User: The target is a histidine kinase from Haloferacaceae, possibly just one domain of it. Where does this minibinder sit on it?

Target: MAELGDDETPDVERIAGEADRRREAWGATLDDMTAMADEFEADGWETVRIPAGDSGPFGPSSGKGDEGAFGLAYVIPGDKAETVADLFEATSFPEYEVYRAENDGRVYMVTALFSPDAETAIFLAGAWDLREALECATVAVEEGQMYTYLQKLDGTVVGVVEHDDPEKFFPNLDAIRRYAPNSDDEDEGDEN

Starting binder: RFYYRDLLKKIAKKIKITPGGYIIYFLEDGRFVVAYDNQADLYDKDKNELPLSELFKLLREAQ

A model of the two together, with the target as the first chain:
């Protein structure tokens, strides 16, 4: 009783297979985040663990672009947003680490934000598509800066952290170009 | 479960729960969303995957 193209078995099997692989990769990402957070708590830190509902790089020309900003956005659930906002009012997160794995052109990432003064860490788990990364990664490498944005679905920003090593967030640019939309290849040609 | 399922339910014309345990939200324009755990993917009417940024644009507009 399938409704998605009952007589198109390859498309149904493809979509189901993709969903299963992504569920497994996401589950592993959440397990890694949990294990890291548990280690920090065993060392006396408080942690906030946020499996983001959406995450991804955005460039200066993005539809978010009220400010020409760029970075990696994590869209967090509303009930976590108040906790995050309170933390950013109370302390800062000057130290960070990024843990990432790639799977079929999708990046699974945990961004850890550390406040040693408060002995508090925020762990953000997200998944995003390399096809969306080129503009952000290019600007970030050129500027030598990267940003993590924690925001609500409606676009309200509840925290921003500046980072000094954009290469922690992305594979090299040549790898990203293989996944980019076809906008960059039309210059190749026989004309002058 | 997907955090924004109430927004998806608001904009979906039809909802299907598959035997595999994921939920498909069919939109009026022929696009559909496949949701599993707290993640979701957007597809066009020809079953090609659309960028994740397009999904969350849809959800923002549904708020």

Advisor: The site includes a target helix carrying I15, A19, D20, R22, R23 and W26. It continues over the target's P51 to D54 stretch and takes in R106, E132 and L153. All structures and binding effects here are predicted, not measured.

User: Each variant is compared with the best design so far, the template. What does E49R do?

Advisor: It is predicted to be neutral, so the template stays. In a binder loop, E49 forms salt bridges with target R22 and R106 but lies near E18. Arginine sits close to like charges instead, while pairing with target D129. These changes may offset each other, although hydrogen bonds to the target backbone are also lost elsewhere.

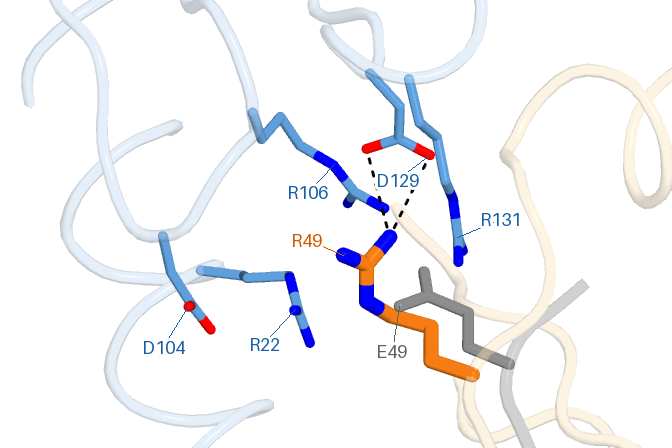
E49R is shown with the old side chain gray, the new one orange, and target residues including R22, R106 and D129 blue. The close-ups each come from a single predicted structure, whose polar contacts are dashed; the text follows the consensus of the predictions, so the two can differ.

User: And K16M, in the first strand?

Advisor: It ranks about the same and is not kept. Lysine only grazes target L4, and methionine finds no lasting partner. Binder Y22 gains contact with target D20 and R23, without evident benefit.

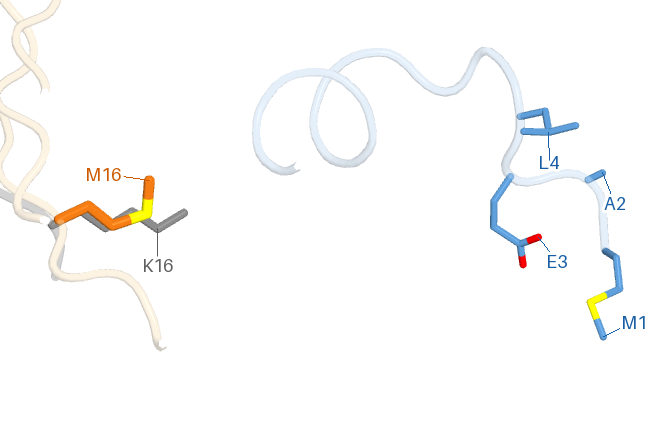
K16M is shown with target M1 to L4.

User: What about K47G, in a loop?

Advisor: This variant ranks better and becomes the template. Glycine gives up the lysine's packing against target D11 and I15 but keeps the backbone hydrogen bond to R14, while binder F32 now reaches target P10. Glycine's backbone freedom may suit this loop.

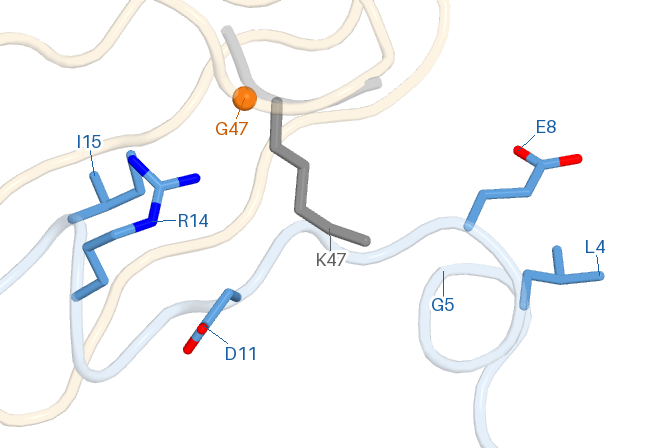
K47G appears with target D11, R14 and I15.

User: How does Y43G fare in the fourth strand?

Advisor: It ranks far worse, so tyrosine stays. Y43 rests against target I15 and hydrogen-bonds to E18. The variant cannot be placed reliably on the target, plausibly because glycine removes that packing and also weakens the strand.

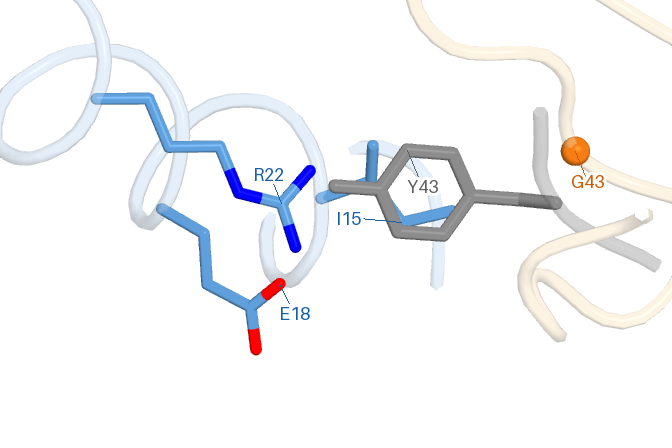
Y43G is drawn with target I15, E18 and R22.

User: And L52N, in the second helix?

Advisor: It is predicted to bind far better and is carried forward. The backbone hydrogen bond to target E132 persists, while leucine's contact with target W128 disappears, as does the bond from binder Y43 to target E18. A polar side chain may suit these acidic surroundings, but the contacts do not explain so large a gain.

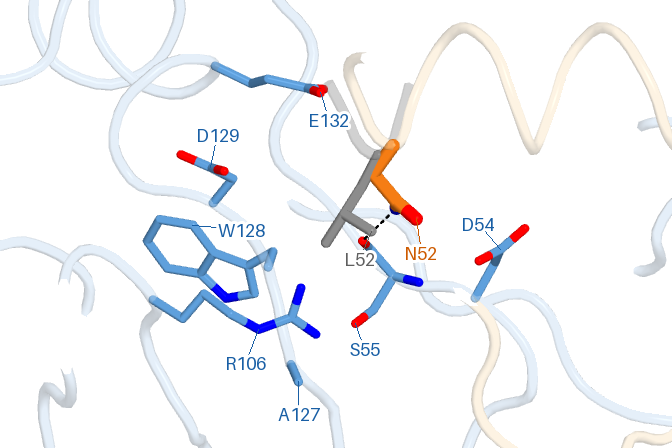
L52N is shown among target D54, W128, D129 and E132.

User: What happens with E49V?

Advisor: The ranking is essentially unchanged, and E49 stays. Valine trades salt bridges with target R22, R106 and R131 for packing against R22 and a backbone hydrogen bond to R131. It also removes a like charge near target D129. The salt bridges thus appear replaceable.

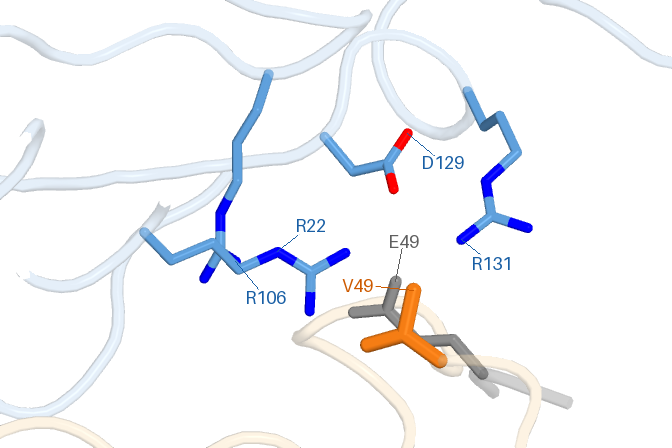
E49V appears with target R22, R106, D129 and R131.

User: What about I17K/F32N/Q39E/Y43L, all in strands?

Advisor: Together they are predicted to be strongly deleterious, and none is kept. In the template, I17 has no stable target contact, F32 and Y43 cover target I15, and Q39 lies against target W26 and hydrogen-bonds to the A52 backbone. No dependable binding arrangement emerges for the variant, and the loss cannot be assigned to one substitution.

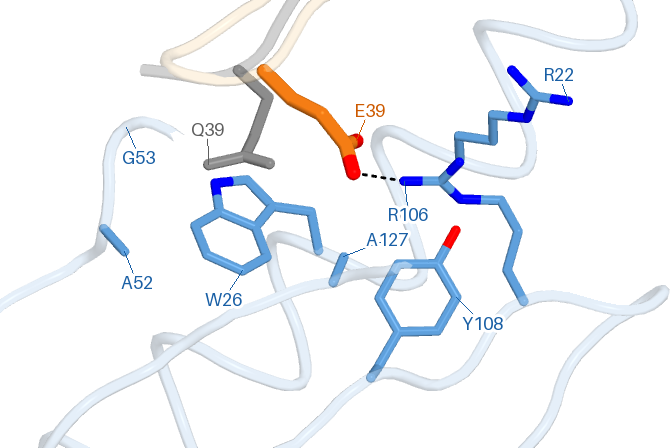
Q39E is shown with target W26, A52 and R106.

User: How does F56Y do in the second helix?

Advisor: It is predicted to be neutral, leaving the template as it is. Tyrosine preserves the ring's packing against target D54 and L153. It adds contact with target G53, including a hydrogen bond to its backbone, for no apparent advantage.

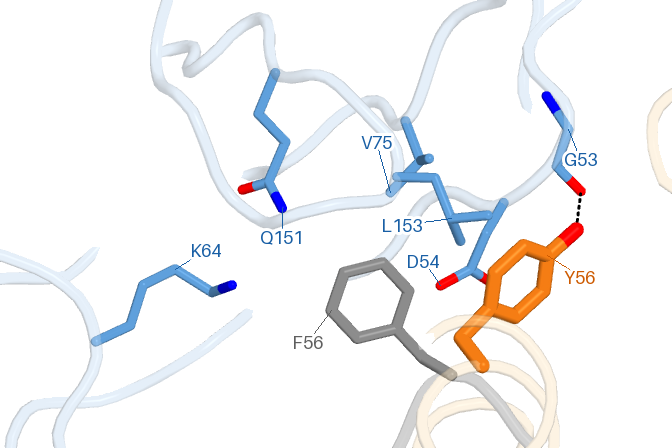
F56Y is drawn with target G53, D54 and L153.

User: And F56S?

Advisor: Serine is predicted to impair binding, so F56 remains. It hydrogen-bonds to target D54 but loses the packing against D54 and L153. Since tyrosine is tolerated, the ring's broad surface probably matters more here than a polar bond.

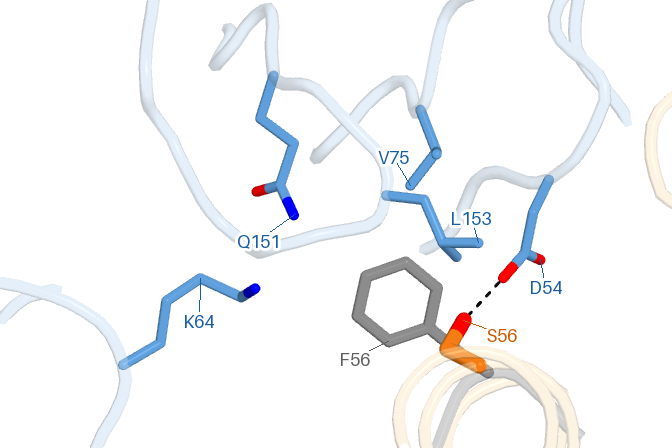
F56S appears with target D54, V75 and L153.

User: What does N52L/S53D/F56Y/R60E do to that helix?

Advisor: The variant ranks far worse and is dropped. In the template, the N52 backbone bonds to target E132, S53 has no regular partner, F56 meets target D54 and L153, and R60 meets target D154. The variant's placement is uncertain. It undoes the favorable L52N and adds negative charge near acidic target residues, and either could contribute.

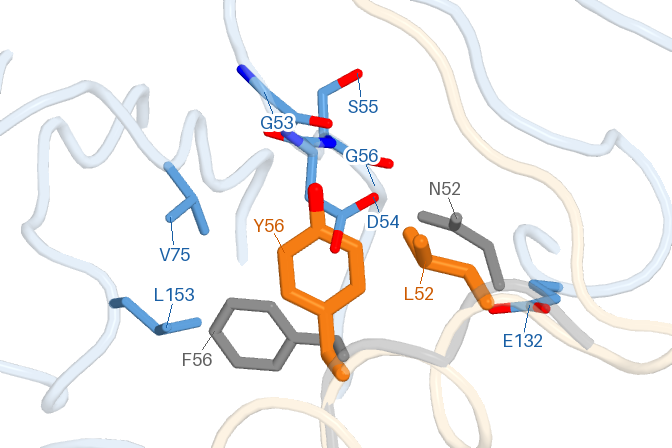
F56Y and N52L are laid onto the earlier design's pose, with target D54, E132 and L153.

User: And Y36R, in the third strand?

Advisor: It is predicted to bind far worse, so the template stands. Tyrosine lies against target R22 and R23, whereas the variant has no reliable position. Placing another positive charge beside those arginines likely causes repulsion.

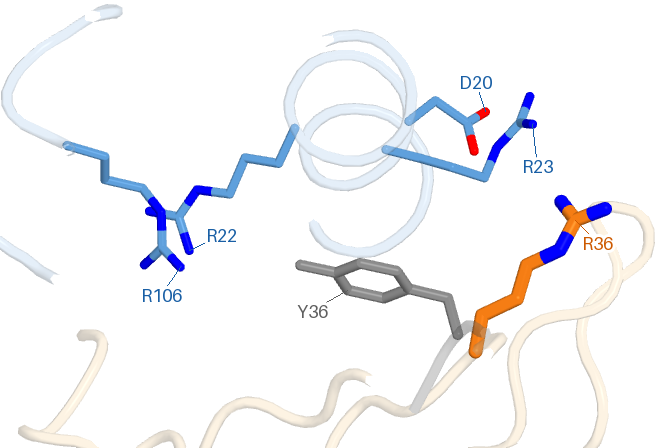
Y36R is shown with target D20, R22, R23 and R106.

User: What about Y3R/Q39E/D46N/Q63E?

Advisor: This set is far inferior by the score and is discarded. In the template's loops, Y3 hydrogen-bonds to the target P51 backbone and contacts G53 and P77, D46 skims target D11, and Q63 touches target L153. Binder Q39 engages target W26 and A52. The new contacts cannot be modelled with confidence. Q39E also occurs in an earlier unfavorable combination, but neither isolates it.

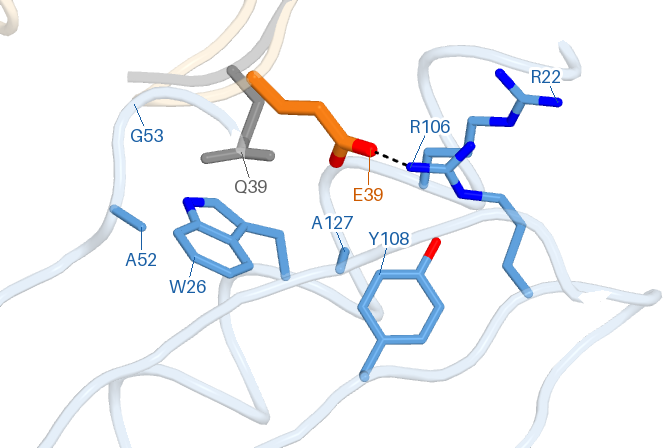
Q39E is drawn with target R22, W26, A52 and A127.

User: How does Y4V fare, near the N-terminus?

Advisor: It ranks worse and is not adopted. From its loop, tyrosine reaches target V75 and L153, while the shorter valine meets only G53. Binder Y3 also loses its hydrogen bond to target P51, and Y22 its contact with target D20. The ring's reach seems to help seat the binder.

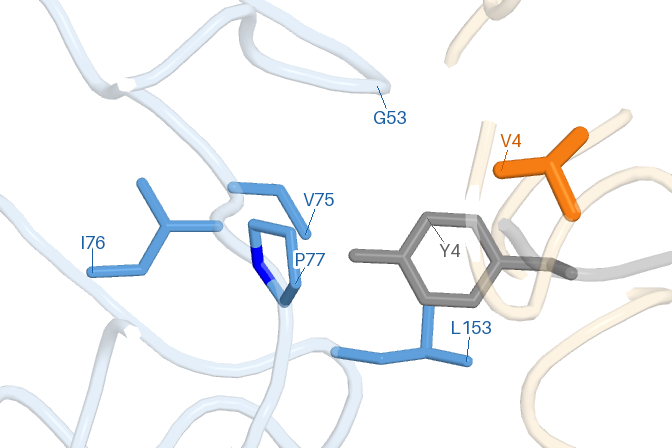
Y4V appears with target G53, V75 and L153.

User: And Y22I, in the second strand?

Advisor: It is predicted to improve binding and joins the template. Isoleucine keeps the packing against target A19 and D20, giving up tyrosine's hydrogen bonds to D20 and its contact with R23. A compact, branched side chain favors strands and may fit more easily against the target helix.

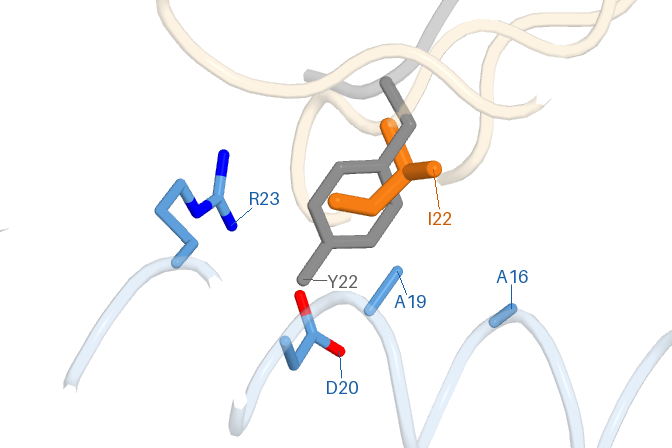
Y22I is shown with target A16, A19, D20 and R23.

User: What does Q39H do in the fourth strand?

Advisor: It ranks far worse, so glutamine stays. Histidine still touches target W26 and adds contact with A127 and a hydrogen bond to R106, but loses the bond to the A52 backbone. Salt bridges from binder K16 to target D6 and from binder E49 to target R131 also vanish. The rigid ring may be unable to reproduce glutamine's bonding geometry.

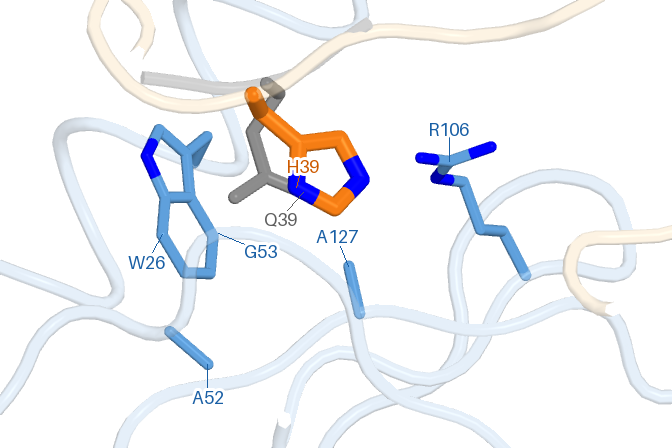
Q39H appears with target W26, A52, R106 and A127.

User: And G20K/F26Y/F32L/D46N?

Advisor: The combination is predicted to be beneficial and becomes the template. In its loop, K20 retains glycine's backbone hydrogen bond to target R23 and adds packing and a salt bridge with D20. In the strands, Y26 brushes target E8 and V12 where phenylalanine had no lasting contact, and L32 only grazes target V12 and I15 where F32 rested on I15. Loop residue N46, like aspartate, skims target D11. Binder V34 gains contact with target I15, and G47 recovers a backbone bond to target R14 that had lapsed. The salt bridge is a plausible contributor, but no substitution is isolated.

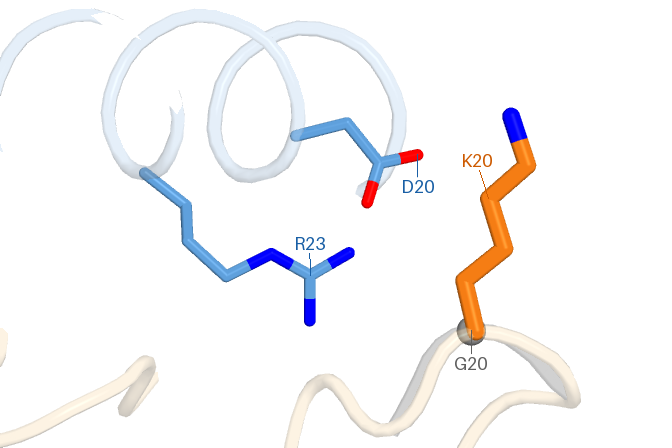
G20K is drawn with target D20 and R23.

User: What about Y36S?

Advisor: It is predicted to bind worse, so Y36 is retained. Tyrosine spans target A19, R22 and R23, while serine touches only R23, and binder K20 loses its packing against target D20. The penalty is milder than with arginine, consistent with lost surface but no added repulsion.

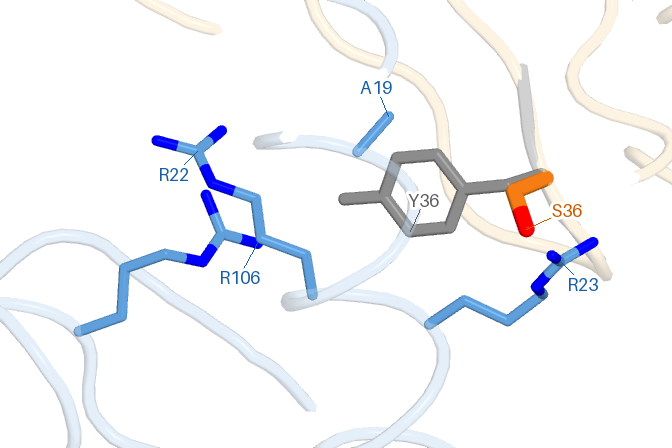
Y36S is shown with target A19, R22, R23 and R106.

User: Which design is best overall?

Advisor: The one carrying G20K/Y22I/F26Y/F32L/D46N/K47G/L52N. It ranks far better than the start, and its interface is predicted with confidence. In this model, binder N52 also hydrogen-bonds to target D54.

Final binder: RFYYRDLLKKIAKKIKITPKGIIIYYLEDGRLVVAYDNQADLYDKNGNELPNSELFKLLREAQ

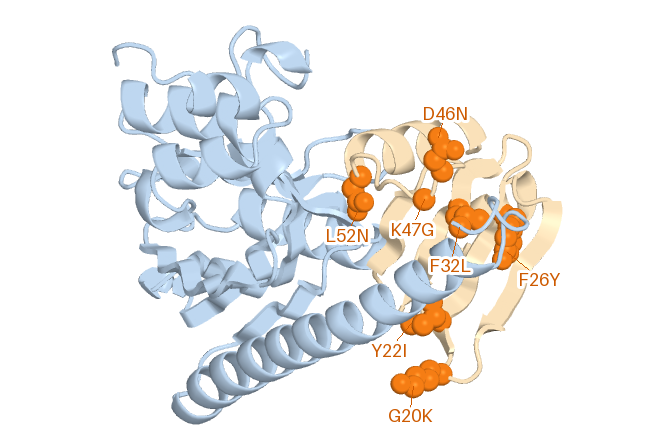
The final complex has the target in pale blue and the binder in pale orange, with side chains that differ from the start as orange spheres.

User: What does this target want from a binder?

Advisor: The predictions favor aromatic side chains at the main packing positions: binder Y36 against target R22 and R23, Y43 against target I15, and Y4 and either F56 or Y56 against target L153. They also favor glutamine at binder position 39, beside target W26 and bonded to the A52 backbone.

Elsewhere on the binder, they prefer asparagine to leucine at 52, isoleucine to tyrosine at 22, and glycine to lysine at 47. Lysine at 20, facing target D20, has support only as part of a combination, while position 49 accepts acidic, basic or nonpolar side chains.

They disfavor shrinking the rings at binder positions 4, 36, 43 and 56, or placing arginine at 36 or histidine at 39. Added negative charge on the second helix also merits caution, though that evidence comes only from combined substitutions.